# Residue replacements in a nanobody designed against arsenate reductase

The starting design was a 118-residue nanobody modelled against a patch of helices and loops on arsenate reductase from Loigolactobacillus. Nothing was measured experimentally; all structures and binding effects were computed.

Target sequence: MMIQMYFHTSDPAKNKMARWFQQHQISLQSRNILRQPLTRPEIKHLFLMTANGSDDLLAKRSKATQALALDLEKLSFNQLVALIQKHPQILKNPIVFDDRSLLTGFNLEKVGVFIPQKQRKKERRSLFDQLYSAELI

Starting nanobody: QVQLQESGGGLVQAGGSLRLSCAASGTTSRIVSSGWYRQAPGKEREFVATISRSGSTAYADSVKGRFTISRDNAKNTVYLQMNSLKPEDTAVYYCAVIVITDDYYEYWGQGTQVTVSS

Predicted starting complex, target first:
């Protein structure tokens, strides 16, 4: 599966994410979800990929979310999906995922999961070599 | 189905006060959020204030400390108390509510004019 990025705002986190994938030469399919709205199945798929549901996906303290003044915790799942479809700006930004992993917001410690497995093994081995060499000295 | 009736708009001098009312009728038990928005001539409609079912509120920065949203559940009515009014507050004020069932619905009033003279 090609790696997808959903965004609703060209903020620093979105820009850092796009730049990181470009610098690692990893193909990224970007979608502005204000211009190309998410379908309900697409929103439900994001929830299937999360460990903690709305805590992983929603920007609960953002101005956009707070302005709705909704008791998000009292919504059913289908109500929440309908809300996100109408107001995608309540989602964290950006959201990057493939078949295995989902990351919200730019996080340098976590974004490495999208490096192809072959390249990831090389980087991990290099770290071990550095640590091992330091201990022997 | 929700119907909204706004009232309380009018002409007021700068520094004055107005109280807007929004009476809701119909299937009001499903309302999850109520709010006030405004649109000045030649501008996009902008958020003013909202109140959740549990009573949590949010305000636009331009009105914080001057405007207060409140709700009377027995009357199914939402109020906007507007104090220290400025000419910049001149706009048509709209009441809106959010209903979420299997789908997302917004219901809007027809608006009430607020004019603040200098």
């Amino acid at each position: 599966m090609m790696i997808q990025m959903y965004f609703h705002t060209s903020d620093p986190a979105k820009n850092k994410m796009a730049r990181w994938f470009q610098q690692h030469q990893i193909s990224l399919q970007s979608r502005n979800i204000l211009r190309q709205p998410l379908t309900r199945p697409e929103i439900k798929h994001l929830f299937l990929m999360t460990a903690n549901g709305s805590d992983d996906l929603l920007a609960k303290r953002s101005k956009a979310t707070q302005a709705l003044a909704l008791d998000l915790e009292k919504l059913s799942f289908n109500q929440l999906v309908a809300l996100i479809q109408k107001h995608p700006q309540i989602l964290k930004n950006p959201i990057v995922f493939d078949d295995r992993s989902l990351l919200t917001g730019f996080n340098l410690e976590k974004v490495g999961v999208f490096i192809p497995q072959k390249q990831r093994k090389k980087e991990r081995r290099s770290l071990f070599d550095q640590l091992y060499s330091a201990e022997l000295i | 189905q929700v119907q909204l009736q706004e009232s309380g708009g009018g002409l007021v001098q700068a520094g004055g006060s107005l109280r807007l009312s929004c009476a809701a009728s119909g299937t009001t038990s499903r309302i999850v959020s109520s709010g006030w928005y405004r649109q000045a001539p030649g501008k996009e409609r902008e958020f003013v204030a909202t109140i959740s079912r549990s009573g949590s509120t949010a305000y636009a920065d331009s009105v914080k400390g001057r405007f207060t949203i409140s709700r009377d559940n027995a009357k199914n009515t939402v109020y906007l108390q507007m104090n220290s009014l400025k000419p910049e507050d001149t706009a048509v004020y709209y009441c809106a509510v959010i209903v979420i069932t299997d789908d997302y619905y917004e219901y809007w009033g027809q608006g009430t004019q607020v004019t603040v003279s200098s």

Residues were numbered sequentially along each chain, not by an antibody scheme. In CDR1, V32 and S33 lay against target L70, and S33 hydrogen-bonded to the L68 backbone. In CDR2, T50 bonded to the backbone of target A67, and S52 and S54 to target D71. Framework F47 rested on target A67, while D61 paired with target K63. CDR3 placed I100 on target L75, Q79 and L83, D102 and D103 at target R40, and Y104 on target L83, K86 and H87.

## 1. I100->P

The CDR3 replacement I100->P ranked far worse than the starting design. Isoleucine had covered target L75, Q79 and L83 and bonded to Q79 through its backbone, whereas the candidate could not be placed reliably. Proline lacks an amide hydrogen and restricts the backbone, either of which may have disrupted the loop.

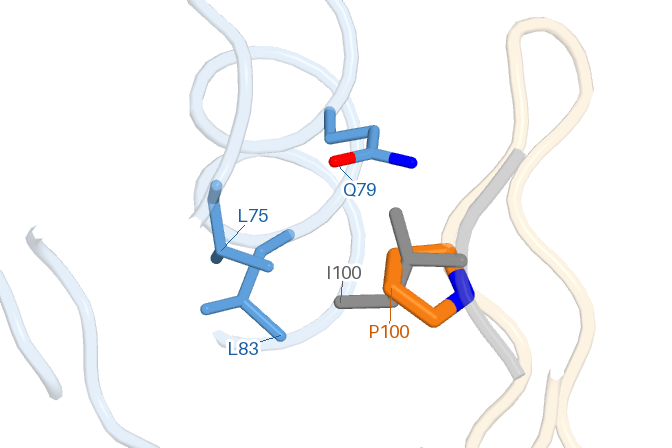
I100->P near target L75, Q79 and L83, with the old side chain gray, the new one orange and target residues blue. Dashes in these pictures mark polar contacts in a single prediction; only those that persist from model to model count as bonds in the text.

## 2. R30->L

Predicted affinity rose with R30->L in CDR1, and this candidate became the best design so far. Neither arginine nor leucine touched the target consistently, so the contacts did not explain the gain.

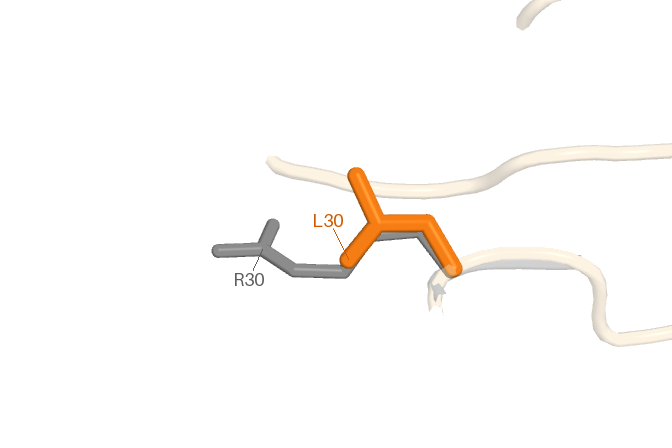
R30->L, with no target residue near enough to draw.

## 3. V32->T

With V32->T in CDR1, the candidate came out behind in the prediction. Valine had rested against target L70; threonine only grazed A69 and L70, although binder I100 now reached L70. A hydroxyl in place of a methyl probably made a poorer partner for that leucine.

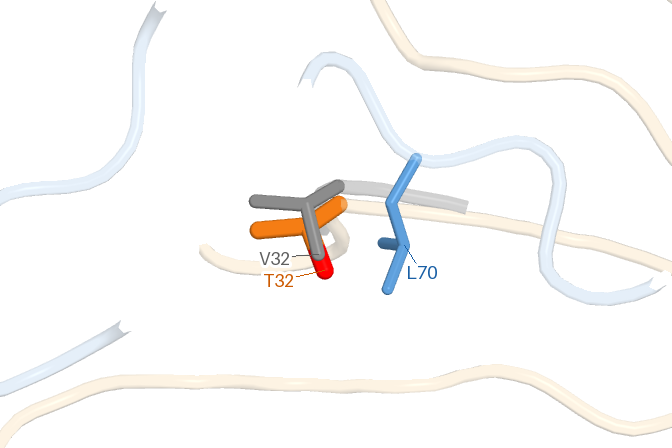
V32->T beside target L70.

## 4. E106->L

E106->L in CDR3 was predicted to diminish binding sharply. Glutamate had only brushed target H87, yet the leucine candidate had no dependable binding orientation. So faint a contact did not account for the size of the loss.

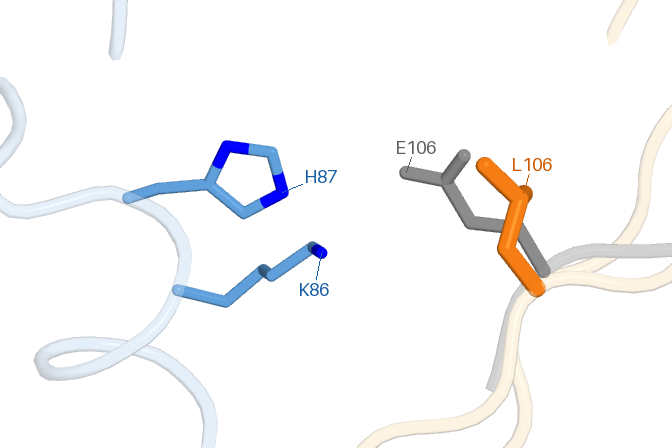
E106->L with target K86 and H87.

## 5. R53->K and Y104->Q

Predicted affinity fell steeply when R53->K in CDR2 accompanied Y104->Q in CDR3. R53 had scarcely reached target D71, while Y104 had lain across target L83, K86 and H87 and hydrogen-bonded to H87. No reliable complex emerged. Losing the aromatic ring seemed the likelier cause, but the replacements were not tested separately.

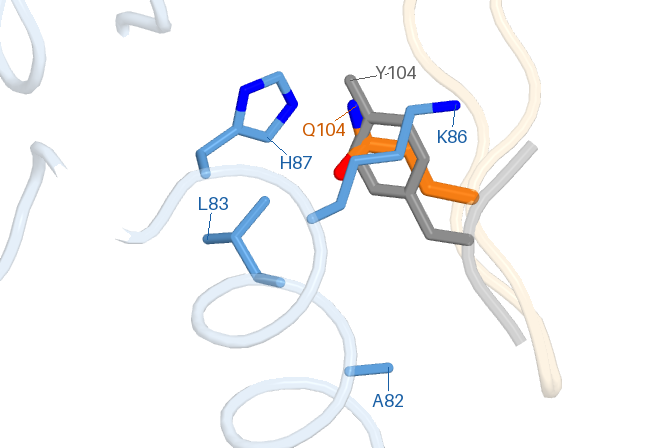
Y104->Q among target A82, L83, K86 and H87.

## 6. A58->F

The modelled interface improved with A58->F in CDR2, which was carried forward. Alanine had only skimmed target Q66 and A67; phenylalanine lay against both and against K63, suggesting that the ring covered helix surface beyond a methyl's reach. Target L70 also gained contact with binder I100 and lost it with S52.

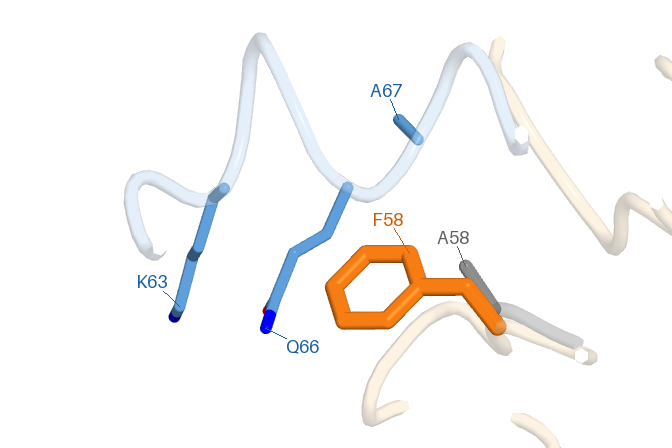
A58->F beside target K63, Q66 and A67.

## 7. D102->E

D102->E in CDR3 left predicted affinity essentially unchanged and was not kept. Both residues hydrogen-bonded to target R40 through their backbone, which plausibly made the extra side-chain length unimportant.

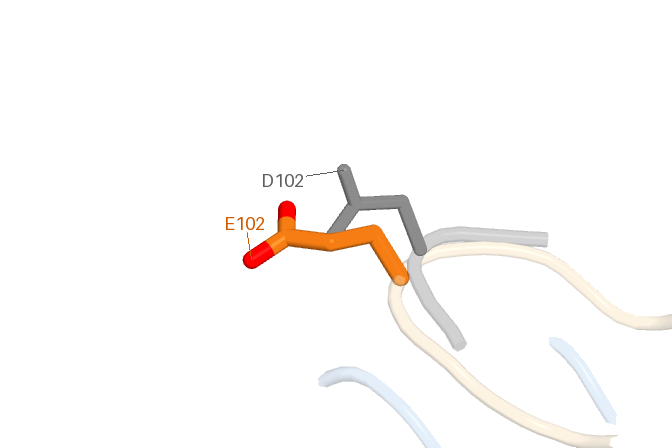
D102->E, with no target residue within drawing distance.

## 8. I51->L and I100->W

The candidate combining I51->L in CDR2 with I100->W in CDR3 ranked far worse than the best design so far. Position 51 still just grazed target A69. Tryptophan retained target L75, Q79 and L83 but lost L70 and the backbone bond to Q79. Hydrogen bonds from binder S33 to target A69, and from S52 and the S54 backbone to target D71, also disappeared. The bulky ring may have displaced the binder, although an effect of L51 could not be excluded.

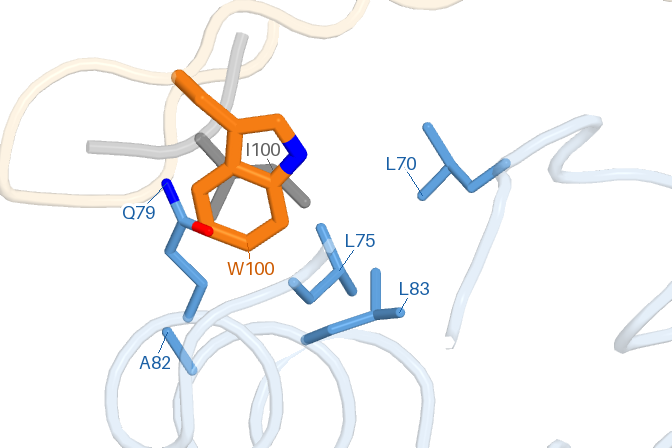
I100->W among target L70, L75, Q79, A82 and L83.

## 9. V32->E and T50->A

Together, V32->E in CDR1 and T50->A in CDR2 were predicted to boost binding, and both were retained. Position 32 exchanged close contact with target L70 for light touches on A69, L70, L75 and Q79. Position 50 lost its bond to the target A67 backbone and only brushed A67 and A69. Binder F58 shifted from target K63 and A67 to A69, and binder I98 reached target L68. Since both replaced positions lost their firm contacts, the gain may have reflected a resettling of the interface.

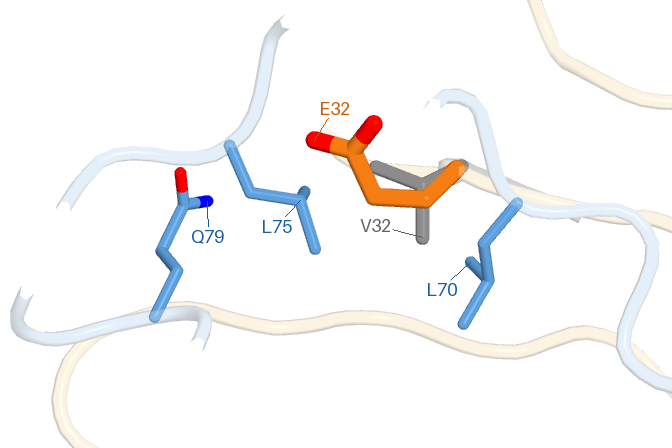
V32->E near target L70, L75 and Q79.

## 10. F58->N

F58->N in CDR2 ranked about level with the best design so far, so F58 stayed. The ring had contacted target Q66 and A69. Asparagine kept only Q66 but hydrogen-bonded to its backbone, while binder S52 regained target L70. These additions may have offset the lost ring.

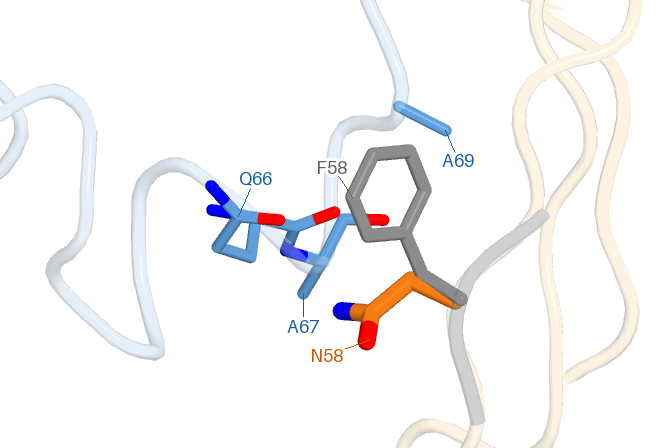
F58->N with target Q66, A67 and A69.

## 11. F58->Y

At the same position, F58->Y made no appreciable difference to the prediction and was not adopted. Tyrosine rested on target Q66 and A69 as phenylalanine had, and its hydroxyl apparently added nothing useful.

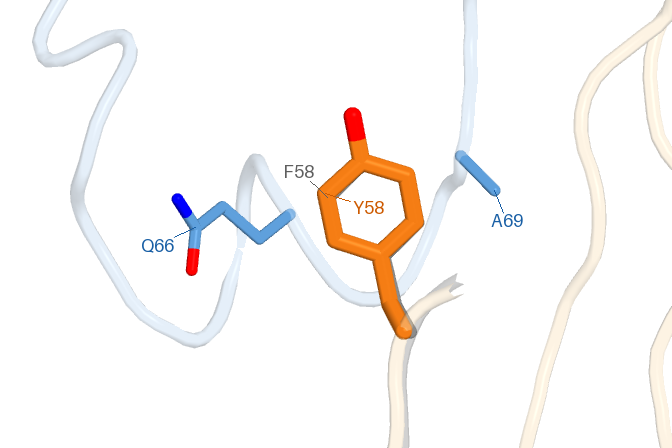
F58->Y beside target Q66 and A69.

## 12. S33->T and D103->E

The modelled interface deteriorated markedly with S33->T in CDR1 and D103->E in CDR3. Serine had bonded to the backbones of target L68 and A69 and touched L70; threonine engaged only A69. E103 preserved the salt bridge to target R40, but binder S52, D61 and I98 lost their contacts with target A69, K63 and L68, respectively. The added methyl may have crowded the target backbone, though the longer acid could also have shifted the binder.

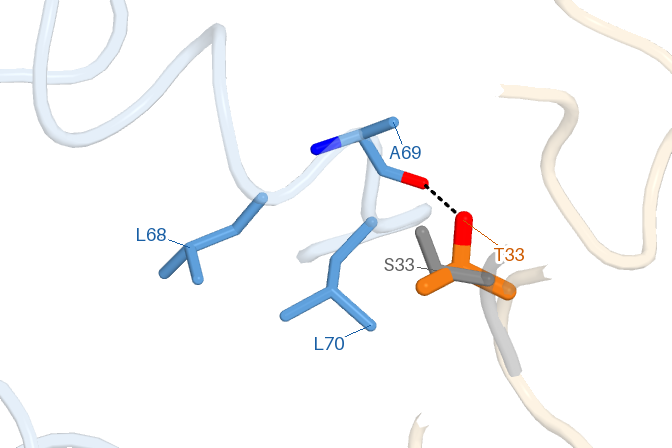
S33->T alongside target L68, A69 and L70.

## 13. Y104->K and E106->H

The CDR3 pair Y104->K and E106->H came out far behind in the prediction. Both original residues had hydrogen-bonded to target H87, and Y104 had also covered L83, K86 and H87. The candidate could not be positioned with confidence. Lost ring contacts and a positive charge near target K86 were plausible causes, but neither replacement was isolated.

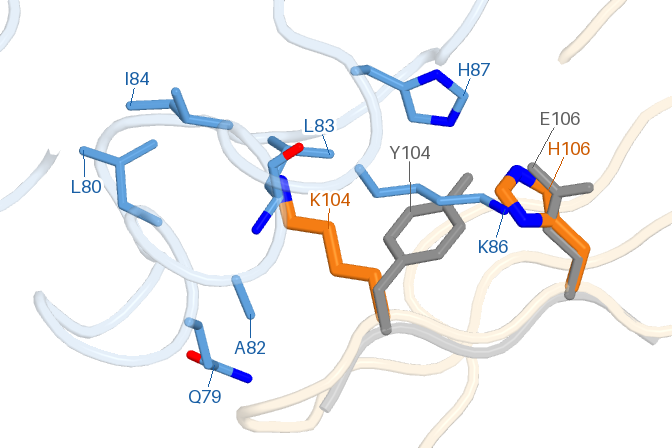
Y104->K and E106->H laid onto the earlier design's pose, with target residues including L83, K86 and H87.

## 14. I51->F and Y104->S

Predicted affinity fell with I51->F in CDR2 and Y104->S in CDR3. Position 51 again only skimmed target A69, while serine kept target K86 but lost L83 and H87. Binder Y37 gained a bond to the target A67 backbone, and S52 moved from target A69 to L70. Serine was probably too small to stand in for tyrosine, although F51 may have contributed.

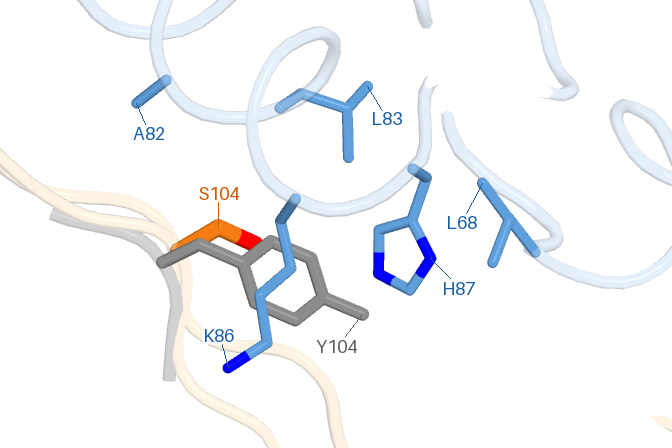
Y104->S with target L68, A82, L83, K86 and H87.

## 15. R53->E

The CDR2 charge reversal R53->E was about neutral in the prediction and was not retained. Where arginine had grazed target D71, glutamate formed a salt bridge with target K74 but sat near the negative D71. Attraction and repulsion may have cancelled. Binder I98 also lost target L68, and I100 lost target L83.

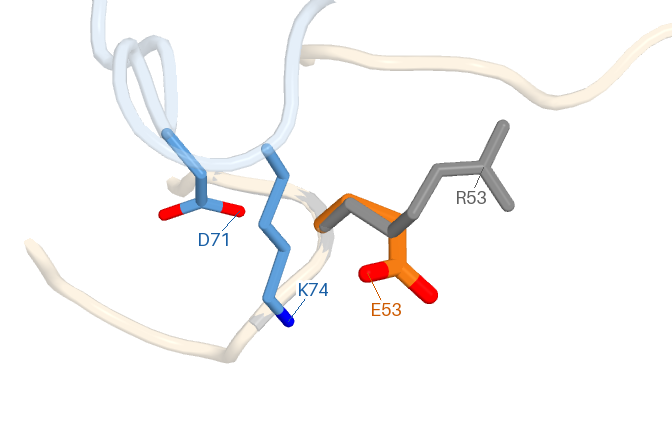
R53->E near target D71 and K74.

## 16. E32->V

The CDR1 reversion E32->V ranked far worse. Valine replaced glutamate's light contacts with a close one to target L70, but binder S33 lost L70 and I100 lost target L83. Because A50 remained, this comparison isolated the value of E32 in that background. Glutamate may have helped by letting other residues seat better.

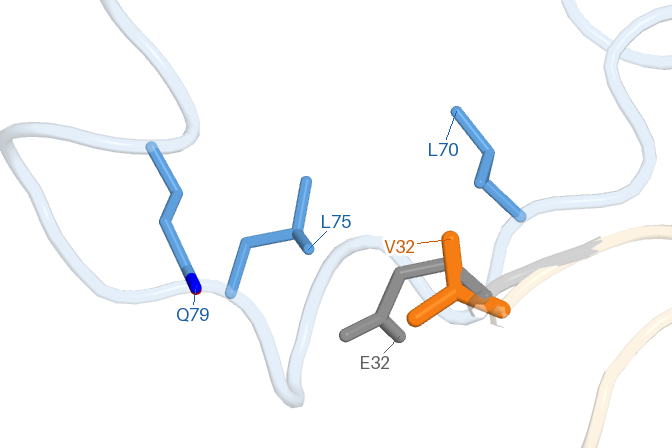
E32->V with target L70, L75 and Q79.

## 17. R53->N and I100->M

R53->N in CDR2 with I100->M in CDR3 was predicted to diminish binding. N53 lacked even arginine's faint contact. Methionine kept target L75 and Q79 but lost L70, L83 and the backbone bond to Q79. Binder I98, T101 and Y104 gained contacts with target L70, Q79 and A82, respectively, while bonds to target D71 and R40 were lost. Branched isoleucine perhaps fitted better than flexible methionine, though N53 could have disturbed its neighbours S52 and S54.

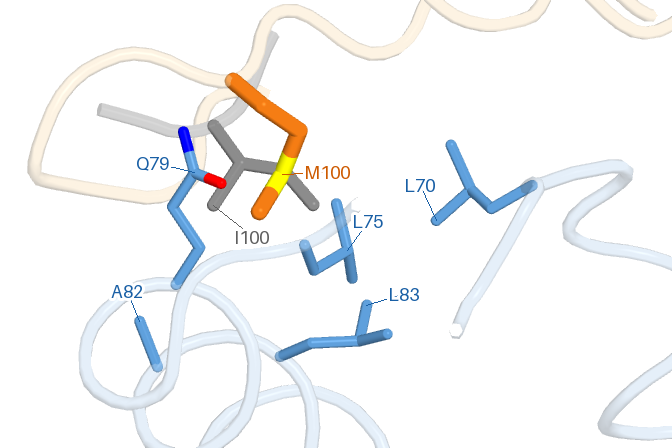
I100->M among target L70, L75, Q79, A82 and L83.

## The final design and the target's preferences

The best design overall was candidate 9, carrying R30->L, V32->E, T50->A and A58->F. It ranked far better than the start, and its interface was predicted with confidence.

Final nanobody: QVQLQESGGGLVQAGGSLRLSCAASGTTSLIESSGWYRQAPGKEREFVAAISRSGSTFYADSVKGRFTISRDNAKNTVYLQMNSLKPEDTAVYYCAVIVITDDYYEYWGQGTQVTVSS

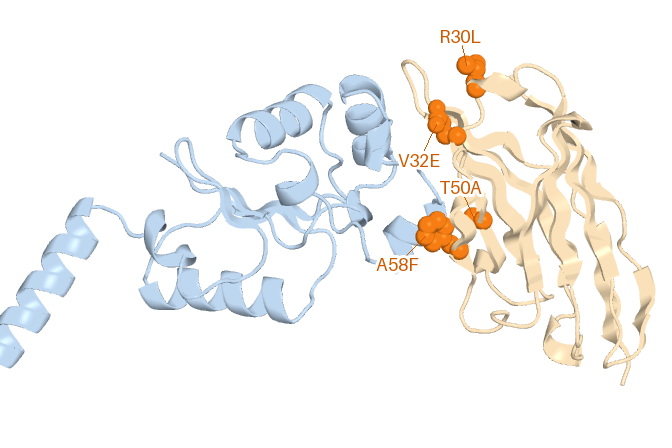
The final complex, with the target pale blue, the binder pale orange and side chains differing from the start as orange spheres.

The predictions favored a branched aliphatic residue at binder position 100, against target L70, L75, Q79 and L83, and a hydrogen-bonding aromatic at 104, against L83, K86 and H87. Small serines at 33, 52 and 54 bonded to the target's L68 to D71 segment, while acidic D61, D103 and E106 met target K63, R40 and H87. Position 58 did better with phenylalanine than alanine, and accepted tyrosine or asparagine about equally. Leucine at 30 and, alongside A50, glutamate at 32 were favored despite little or no direct contact.

The predictions disfavored proline at 100, leucine at 106 and threonine at 32. Less certainly, because the evidence came from paired replacements, they argued against tryptophan or methionine at 100, enlarging S33 and removing the ring at 104.